User: The target is a luciferase family protein from Actinomycetota, perhaps one domain of it, and the binder is a nanobody. What are the two sequences, and how does the starting design sit?

Advisor: The structures and binding effects discussed here all come from structure-based prediction; none has been measured.

Target sequence: MVTPLPRRRVVNVARETVTLDRLSGGRLILGLGTGRDVWREYSAFGDNGDPRRLARVLDEATAVLTALWAGETVTHRGEVIVDGIRLNPGPVQRPRIPMWFGTNRTSGAPIERAARYDGIFPLGMDPDGIARIAETVAAARGGLADFDIAVAAGPGADLDRLRALGATWAVREFWPGDRPDKILRVIERCAP

Starting binder: QVQLQESGGGLVQAGGSLRLSCTTSGLIGLIEIVSWFRQAPGEEREFVGAINWSGGSTDYADSVKGRFTISRDNAKNTFYLQMNSLKTEDTAVYYCAARLSVILRPGFNSVYWGQGTQVTVSS

Folding the sequences together gives this model.
């Protein structure tokens, strides 16, 4: 679910997300994060990465990405380096492709980052953690208007309960080995 | 659009080895998982194994664990299935599939499949 921008070339992500947004008719949502251990990507090869550097790379790459999507000519020098790049065409969604940030935290800088954008995807959270995230995001934003809380949901999850905690989407990921076609991600609106 | 092309299939004797390749193109920066599946005639498609984008984590079906290995060559945008100690039961069409790291609202798939390559293990 999370595209680990610190481990990716941001210009390639920008081009590919525009392509997919246009092909899908504006169905794309980009999940972002530092690339922590979904599928054990960091811990499996022993690279812990400096968390402060990874956060800087994420913030720089996110800013470059949104500027490229907006059709700006971008030059940036820092953890991310881009030299006079402009995308044409941009994505079909306005004002941009929605961005959801993944986190295993319920407060602090990760919440403040997510609150500046379009949504949050809590990682490994029980219901109390989800409710805390909704509270801390609402405090940071002044409410939850135009903001998504996307929650991982197991089989038989009670969508009404998830919505009561503040979830706007239930995300189902099917793992290889459940069924032949079970390498899927399905999202479902938590209906009012 | 993601395109996947398998190659390396063929006829091999039991006990032999074969290496399949899955070459990916398009949207490669968005790929999160590459998986191998297989399907014998008249049977449902069966999970074989998976590897994450970084190559740091793999998973295998019990029926192939210890005999099959999935790896990645990032420079070539290519994923491999090394199959050792092959058995006649391994005879199938082998497919690679890629799941994207992005979220797509209903009405568009985030998983892409290759066309398959035949593996035949003779006794």
């Amino acid at each position: 679910m999370v595209t680990p921008l610190p481990r990716r070339r941001v210009v390639n992500v920008a081009r590919e997300t525009v392509t997919l947004d246009r092909l899908s008719g504006g169905r794309l949502i980009l999940g972002l994060g530092t690339g922590r251990d979904v599928w054990r990507e960091y811990s499996a090869f022993g690279d812990n990465g400096d968390p402060r550097r990874l956060a800087r790379v994420l913030d720089e790459a996110t800013a470059v990405l949104t500027a490229l999507w907006a059709g700006e000519t971008v030059t940036h020098r820092g953890e991310v380096i881009v030299d006079g790049i402009r995308l044409n065409p941009g994505p079909v969604q306005r004002p941009r492709i929605p961005m959801w940030f993944g986190t295993n935290r319920t407060s602090g800088a990760p919440i403040e980052r997510a609150a500046r954008y379009d949504g949050i995807f809590p990682l490994g959270m029980d219901p109390d953690g989800i409710a805390r995230i909704a509270e801390t995001v609402a405090a940071a934003r002044g409410g939850l208007a135009d903001f998504d809380i996307a929650v991982a949901a197991g089989p038989g999850a009670d969508l009404d309960r998830l919505r009561a905690l503040g979830a706007t989407w239930a995300v189902r990921e099917f793992w290889p080995g459940d069924r032949p076609d079970k390498i899927l991600r399905v999202i479902e609106r938590c209906a009012p | 659009q993601v395109q996947l092309q398998e190659s390396g299939g063929g006829l091999v004797q039991a006990g032999g080895s074969l290496r399949l390749s899955c070459t990916t193109s398009g949207l490669i920066g968005l790929i999160e998982i590459v998986s191998w599946f297989r399907q014998a005639p008249g049977e449902e498609r069966e999970f074989v194994g998976a590897i994450n984008w970084s190559g740091g984590s793999t998973d295998y079906a019990d029926s192939v664990k210890g005999r099959f290995t999935i790896s990645r060559d990032n420079a070539k945008n290519t994923f491999y299935l090394q199959m050792n100690s092959l058995k006649t039961e391994d005879t199938a069409v082998y497919y690679c599939a890629a799941r994207l790291s992005v979220i797509l609202r209903p009405g568009f798939n985030s998983v892409y499949w290759g066309q398959g390559t035949q593996v035949t293990v003779s006794s």

Residues are numbered sequentially along each chain. In the starting model, CDR1 lies against a target helix: binder L27 and L30 rest on E16, with T19 and T17 beside them, while the backbones of I28, G29 and L30 hydrogen-bond to E16. Binder E32 forms a salt bridge with target R185.

CDR3 covers more ground. Binder I103 pairs backbone to backbone with target I29 and sits against I29, W100 and I187. Binder R105 pairs with target R27 in the same way, and its side chain reaches Q93 and the backbone of G26. Binder F108 fills a greasy patch at L20, L23 and S24, and R99 forms a salt bridge with target E173. Framework residues F37, R45 and F47 cover the loop around P176 to I183.

User: The first candidate changes two CDR3 residues, R105W/S110N. What happens?

Advisor: Computed binding goes down by a wide margin, so the starting design remains the running best. R105 gives up its hydrogen bonds to target Q93 and the G26 backbone, which tryptophan's mostly greasy side chain is poorly suited to replace. That is only an inference, because the model finds no trustworthy placement for the mutant. S110 merely grazed target R185, but the pair was tried together, so the blame can't be divided.

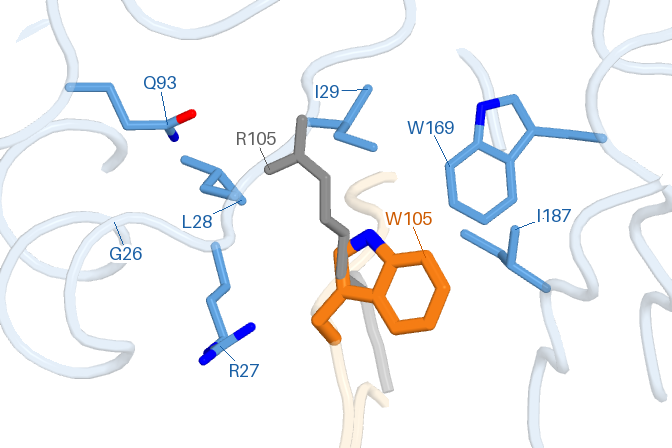
Close-up of R105W near target residues R27, I29 and Q93, with the old side chain in gray, the new one in orange and the target's residues in blue. These views use one predicted model apiece and draw its polar contacts as dashes; the text goes by what most predictions agree on, which may be fewer bonds.

User: Next is E32D in CDR1, which keeps the negative charge on a shorter side chain. Does it matter?

Advisor: It is predicted to be harmless, with binding about unchanged, and it is not carried forward. Glutamate makes a salt bridge with target R185, and aspartate makes the same one in the model. The likely reason is that the charge is what counts here, and it is preserved.

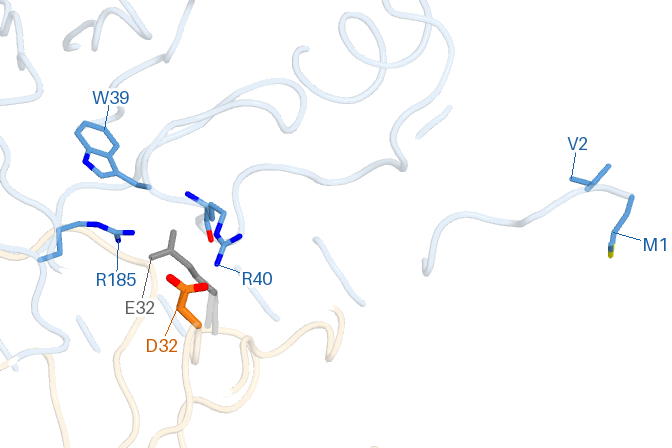
Close-up of E32D near target residue R185.

User: What about G29R/L100A, one mutation in CDR1 and one in CDR3?

Advisor: The modelled interface deteriorates badly, and the running best stays as it was. The binder settles in a different pose. The backbone at position 29 now bonds to target R27 instead of E16, and the backbone at 100 to R172 instead of R185. Trimming leucine to alanine removes greasy surface, and arginine adds bulk and charge, but these contacts can't tell which mutation moves the binder.

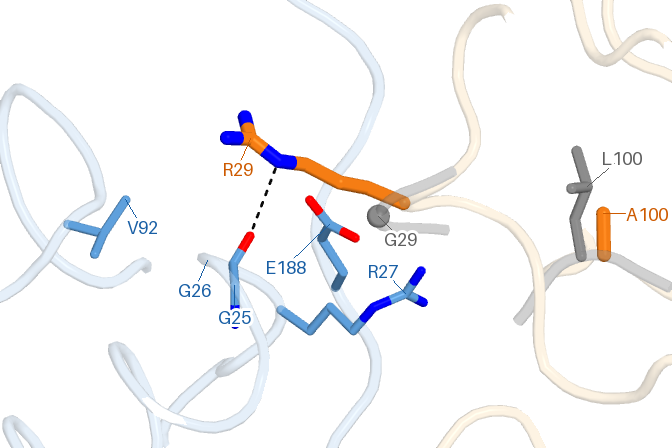
Close-up of G29R/L100A, with the old binder laid onto the new pose, near target residues G26 and R27.

User: Position 29 comes up again, now as G29L/G107Y. How does that candidate do?

Advisor: It is predicted to be strongly harmful and is dropped. G29 had offered its backbone to target E16, and G107 in CDR3 had only brushed R27. The model can't place the mutant with confidence, so there are no new contacts to read. Both mutations put a large side chain where there was none, which may be hard to fit, but either could be responsible.

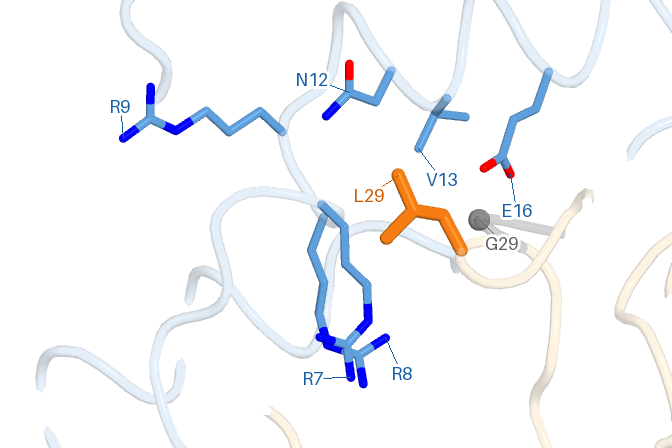
Close-up of G29L near target residues R9, N12 and E16.

User: G55E places a negative charge in CDR2, at a position with no steady contact. Is that any use?

Advisor: Yes, the modelled interface improves, and G55E is carried forward into the running best. The new glutamate forms a salt bridge with target R36, and the backbone of G29 gains a hydrogen bond to target R9. Opposite charges meeting at R36 are the probable source of the gain.

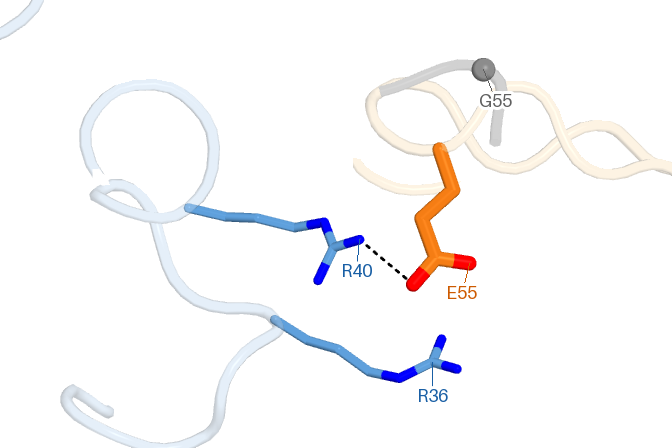
Close-up of G55E near target residues R36 and R40.

User: With E55 in place, E32D is tried a second time. Is the answer the same?

Advisor: No, this time computed binding goes down, though not drastically, and E32 is kept. In this background aspartate only grazes target R185, where glutamate holds a salt bridge, and the G29 backbone bond to R9 disappears as well. Aspartate's shorter reach may leave it less able to hold R185 whenever the fit shifts a little. That would square with the earlier model, in which the bridge survived and binding held steady.

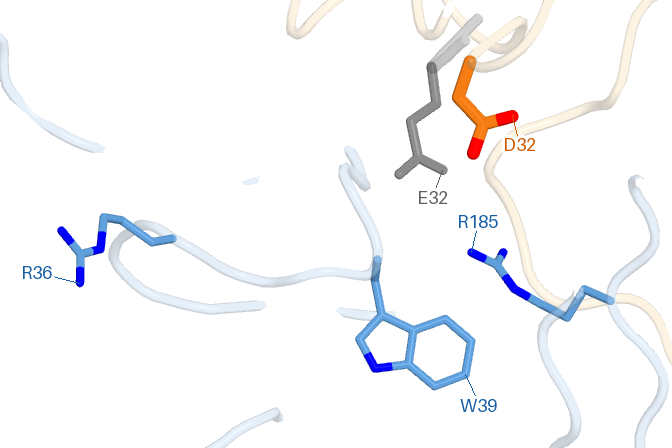
Close-up of E32D, in the design carrying G55E, near target residues R36 and R185.

User: L30H swaps a greasy CDR1 residue for a polar ring. The target's E16 is close by, so could it help?

Advisor: It is predicted to be very harmful, and L30 stays. Histidine does gain a hydrogen bond to target E16 and still rests against E16 and L20. But the pose shifts, and the neighbors pay: binder L27 leaves T19, and G29 loses its backbone bonds to both R9 and E16. One new polar contact apparently doesn't make up for a greasy residue and the bonds lost around it.

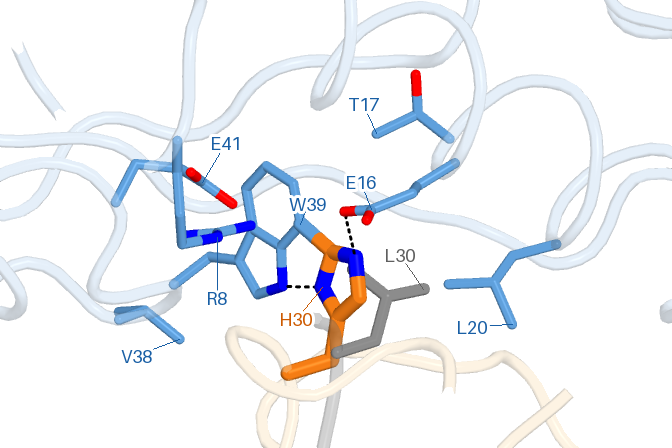
Close-up of L30H near target residues E16, T17 and L20.

User: P106Y/G107W puts two large aromatic residues side by side in CDR3. What is the result?

Advisor: Computed binding falls steeply, and the running best is unchanged. P106 had bonded through its backbone to target R27, and G107 had lightly touched the same residue. No reliable pose emerges for the mutant. Two bulky rings may simply be too much for this close-fitting stretch, though the model can't say whether one alone would be tolerated.

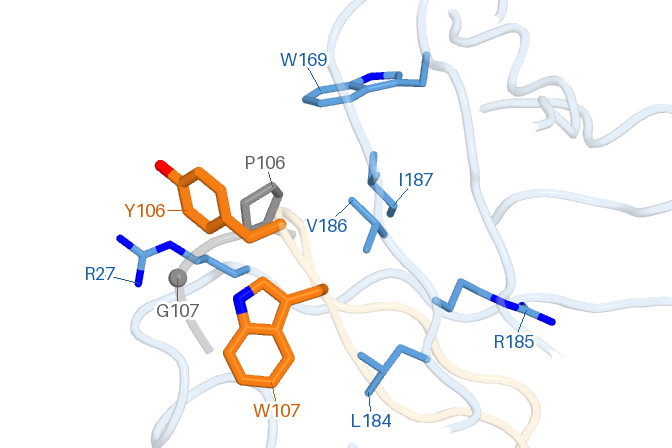
Close-up of P106Y/G107W near target residues R27, W169 and R185.

User: L27E is a single mutation at the CDR1 residue resting on the helix. How does glutamate fare there?

Advisor: Badly: the modelled interface deteriorates by a large amount, and L27 is retained. Leucine had sat against target E16, T19 and L20, whereas glutamate keeps only E16 and T19. It swaps a greasy side chain for a negative one right beside another negative residue, E16, which probably explains much of the loss. Contacts farther off go too, including binder L104 with target L20 and R105 with W169.

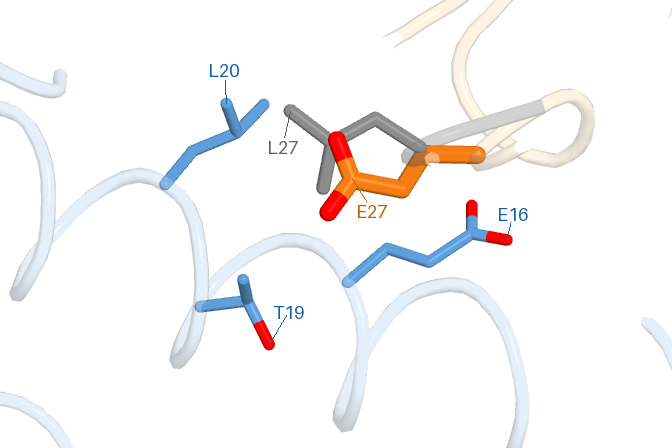
Close-up of L27E near target residues E16, T19 and L20.

User: Now W53E/I103Q, with one mutation in CDR2 and one in the middle of CDR3?

Advisor: This pair is predicted to be highly harmful, so neither mutation is kept. Position 53 has no steady target contact before or after. At 103 the backbone pairing with target I29 survives, but glutamine no longer reaches W100 or I187, which isoleucine had covered. A polar side chain in that greasy pocket is a reasonable suspect, although the pair leaves W53E's share unknown.

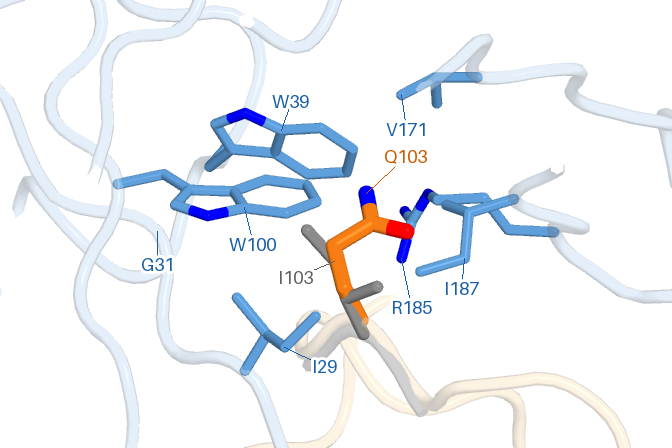
Close-up of I103Q near target residues I29, W100, R185 and I187.

User: S101W replaces a small CDR3 residue that only grazes target R36, V38 and R185. Is there room for tryptophan?

Advisor: There seems to be, since computed binding goes up and S101W joins G55E in the running best. The ring lies against target T3, R8, V13 and L30, and L100 gains a backbone hydrogen bond to R185. The G29 backbone bond to R9 and the contact between binder L100 and target L20 are lost. The broad greasy surface of tryptophan, set against V13 and L30, probably outweighs them.

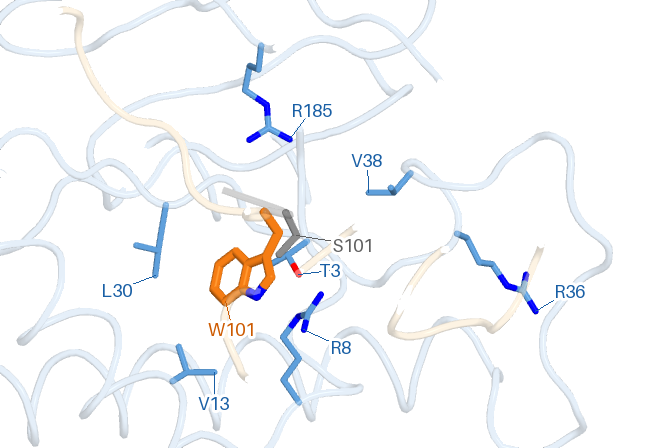
Close-up of S101W near target residues T3, R8, V13 and L30.

User: E32G/L100I removes the CDR1 charge and reshapes a CDR3 leucine. What follows?

Advisor: A large predicted loss, and both original residues stay. Glycine has no side chain to meet target R185, so the salt bridge vanishes. Isoleucine at 100 merely touches L20 and R185, without the backbone bond that leucine's position had made to R185. Losing the charge pair is a likely part of the damage, but L100I came with it and can't be cleared.

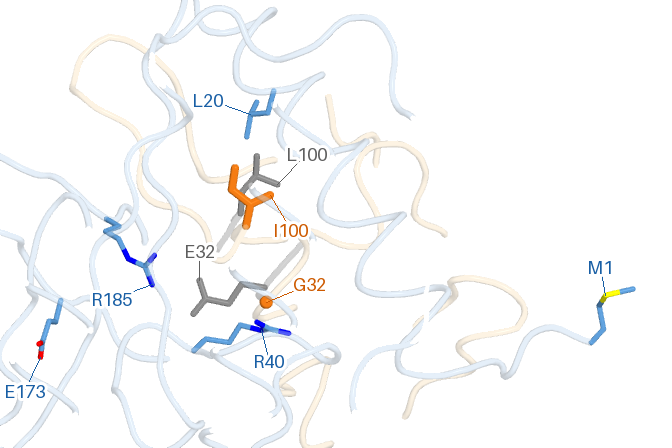
Close-up of E32G/L100I near target residues L20, E173 and R185.

User: Position 29 returns with a negative charge, alongside a CDR2 tryptophan: G29D/S54W. Where does that land?

Advisor: The modelled interface improves, and both mutations enter the running best. D29 forms a salt bridge with target R9 and a hydrogen bond to N12, while its backbone keeps the bond to E16. W54, replacing a serine that just touched R8, settles against target R9 and E41. The opposite charges of D29 and R9 plausibly help, even with E16's like charge nearby. How much each mutation contributes is unknown.

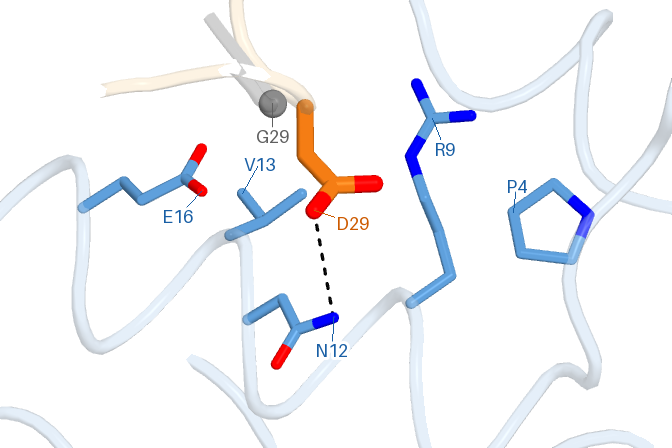
Close-up of G29D near target residues R9, N12 and E16.

User: I33E puts a charge on a greasy CDR1 residue. Is it tolerated?

Advisor: Not well: it is predicted to be harmful, to a moderate degree, and I33 remains. Isoleucine rests on target W175 and I183, but glutamate makes no steady contact, and binder R99 loses its salt bridge with target E173. A charged side chain is a poor match for the greasy surface of W175 and I183, which is the simplest explanation.

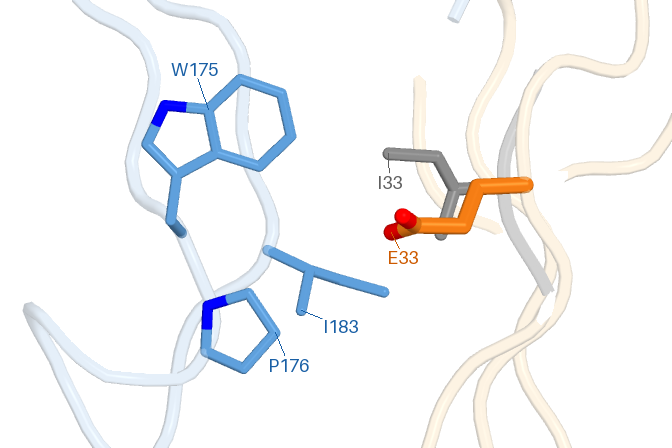
Close-up of I33E near target residues W175, P176 and I183.

User: L100 only brushes target L20 and R185 in this model. With an arginine so near, would L100E gain something?

Advisor: No, computed binding drops sharply, and L100 stays. The backbone at 100 does bond to R185, yet no salt bridge from the glutamate side chain appears. Elsewhere D29 loses some of its contact with target R9, and binder L30 trades T17 for L20. Placing a charge near greasy L20 may be costly, but the contacts only partly account for so large a fall.

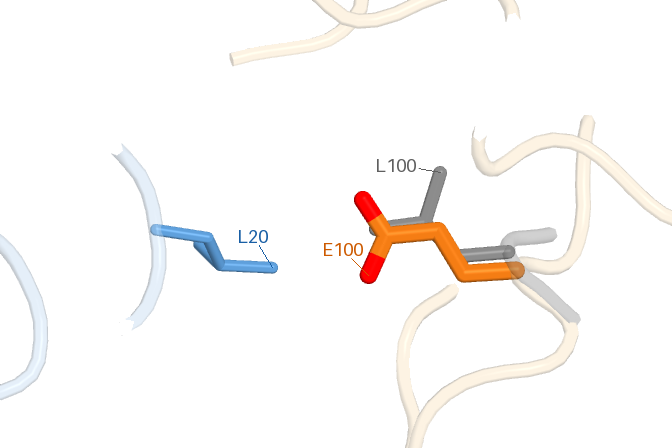
Close-up of L100E near target residue L20.

User: S35I/L104W adds greasy bulk at two places. Does the extra contact pay off?

Advisor: It doesn't; the modelled interface deteriorates, though less than in the worst cases, and the running best holds. I35 sits on target I183, and W104 keeps L20, R27 and L28 while adding S24. Meanwhile D29 loses N12, I33 loses I183, and V102 loses target L30. The added bulk may disturb neighbors that already fit, but gains and losses are mixed, and the contacts don't settle the matter.

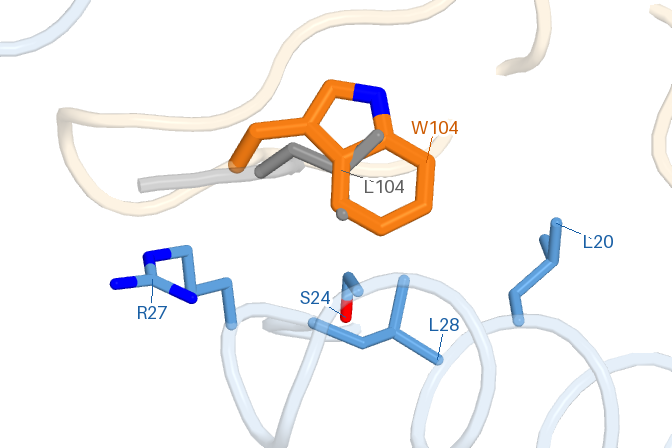
Close-up of L104W near target residues L20, S24, R27 and L28.

User: And G56M/L100D, with a CDR2 glycine made larger and a shorter acid at 100?

Advisor: Computed binding goes down heavily, and neither mutation is accepted. G56 had no steady contact, and L100 lightly touched target L20 and R185. The mutant can't be placed reliably. A charge near L20 is again a possible problem, but G56M is present too, so the cause stays open.

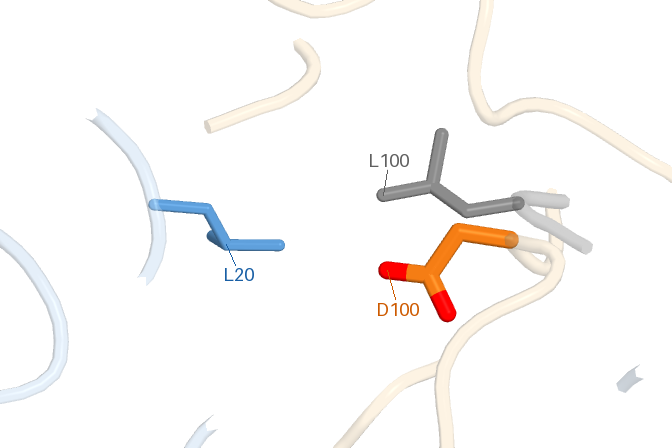
Close-up of L100D near target residue L20.

User: Which design ends up best, and what does it look like?

Advisor: The best is the one carrying G29D/S54W/G55E/S101W, predicted to bind far better than the start.

Final binder: QVQLQESGGGLVQAGGSLRLSCTTSGLIDLIEIVSWFRQAPGEEREFVGAINWWEGSTDYADSVKGRFTISRDNAKNTFYLQMNSLKTEDTAVYYCAARLWVILRPGFNSVYWGQGTQVTVSS

In its model, D29 holds target R9 and N12, W54 covers R9 and E41, and W101 lies against V13, L30 and V38. The E55 salt bridge with R36 is not among the contacts listed for this final model, so its role there is less certain.

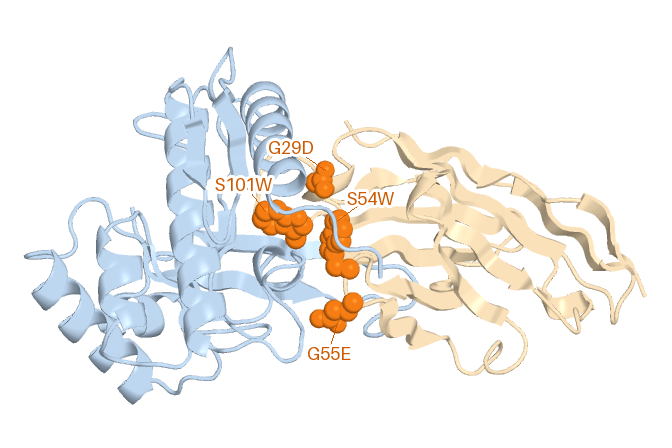
The whole final complex, with the target in pale blue, the binder in pale orange and the side chains that differ from the start as orange spheres.

User: What, then, does this target want from a binder?

Advisor: The predictions favor a greasy core with charges placed at its edges. In CDR1, they favor leucine at 27 and 30 against the target helix around E16, and isoleucine at 33 against W175 and I183; glutamate at 27 or 33 and histidine at 30 all cost binding. At 32 they favor glutamate facing R185. Aspartate is harmless in one background and harmful in another, and glycine fails in a pair.

Position 29 favors aspartate near R9 and N12, though it was tried only with S54W; arginine and leucine there fail, also in pairs. Acidic E55 helps in CDR2, and W54 is promising but not isolated.

In CDR3, tryptophan at 101 is favored on its own evidence. Leucine at 100 is best left alone: glutamate fails there by itself, and alanine, isoleucine and aspartate fail in pairs. Keeping I103 in its greasy pocket, R105 at Q93 and G26, and the compact P106 and G107 looks prudent, although those warnings all come from paired mutations. Above all, the predictions favor checking what the neighbors lose, since a new contact can arrive while the interface as a whole gets worse.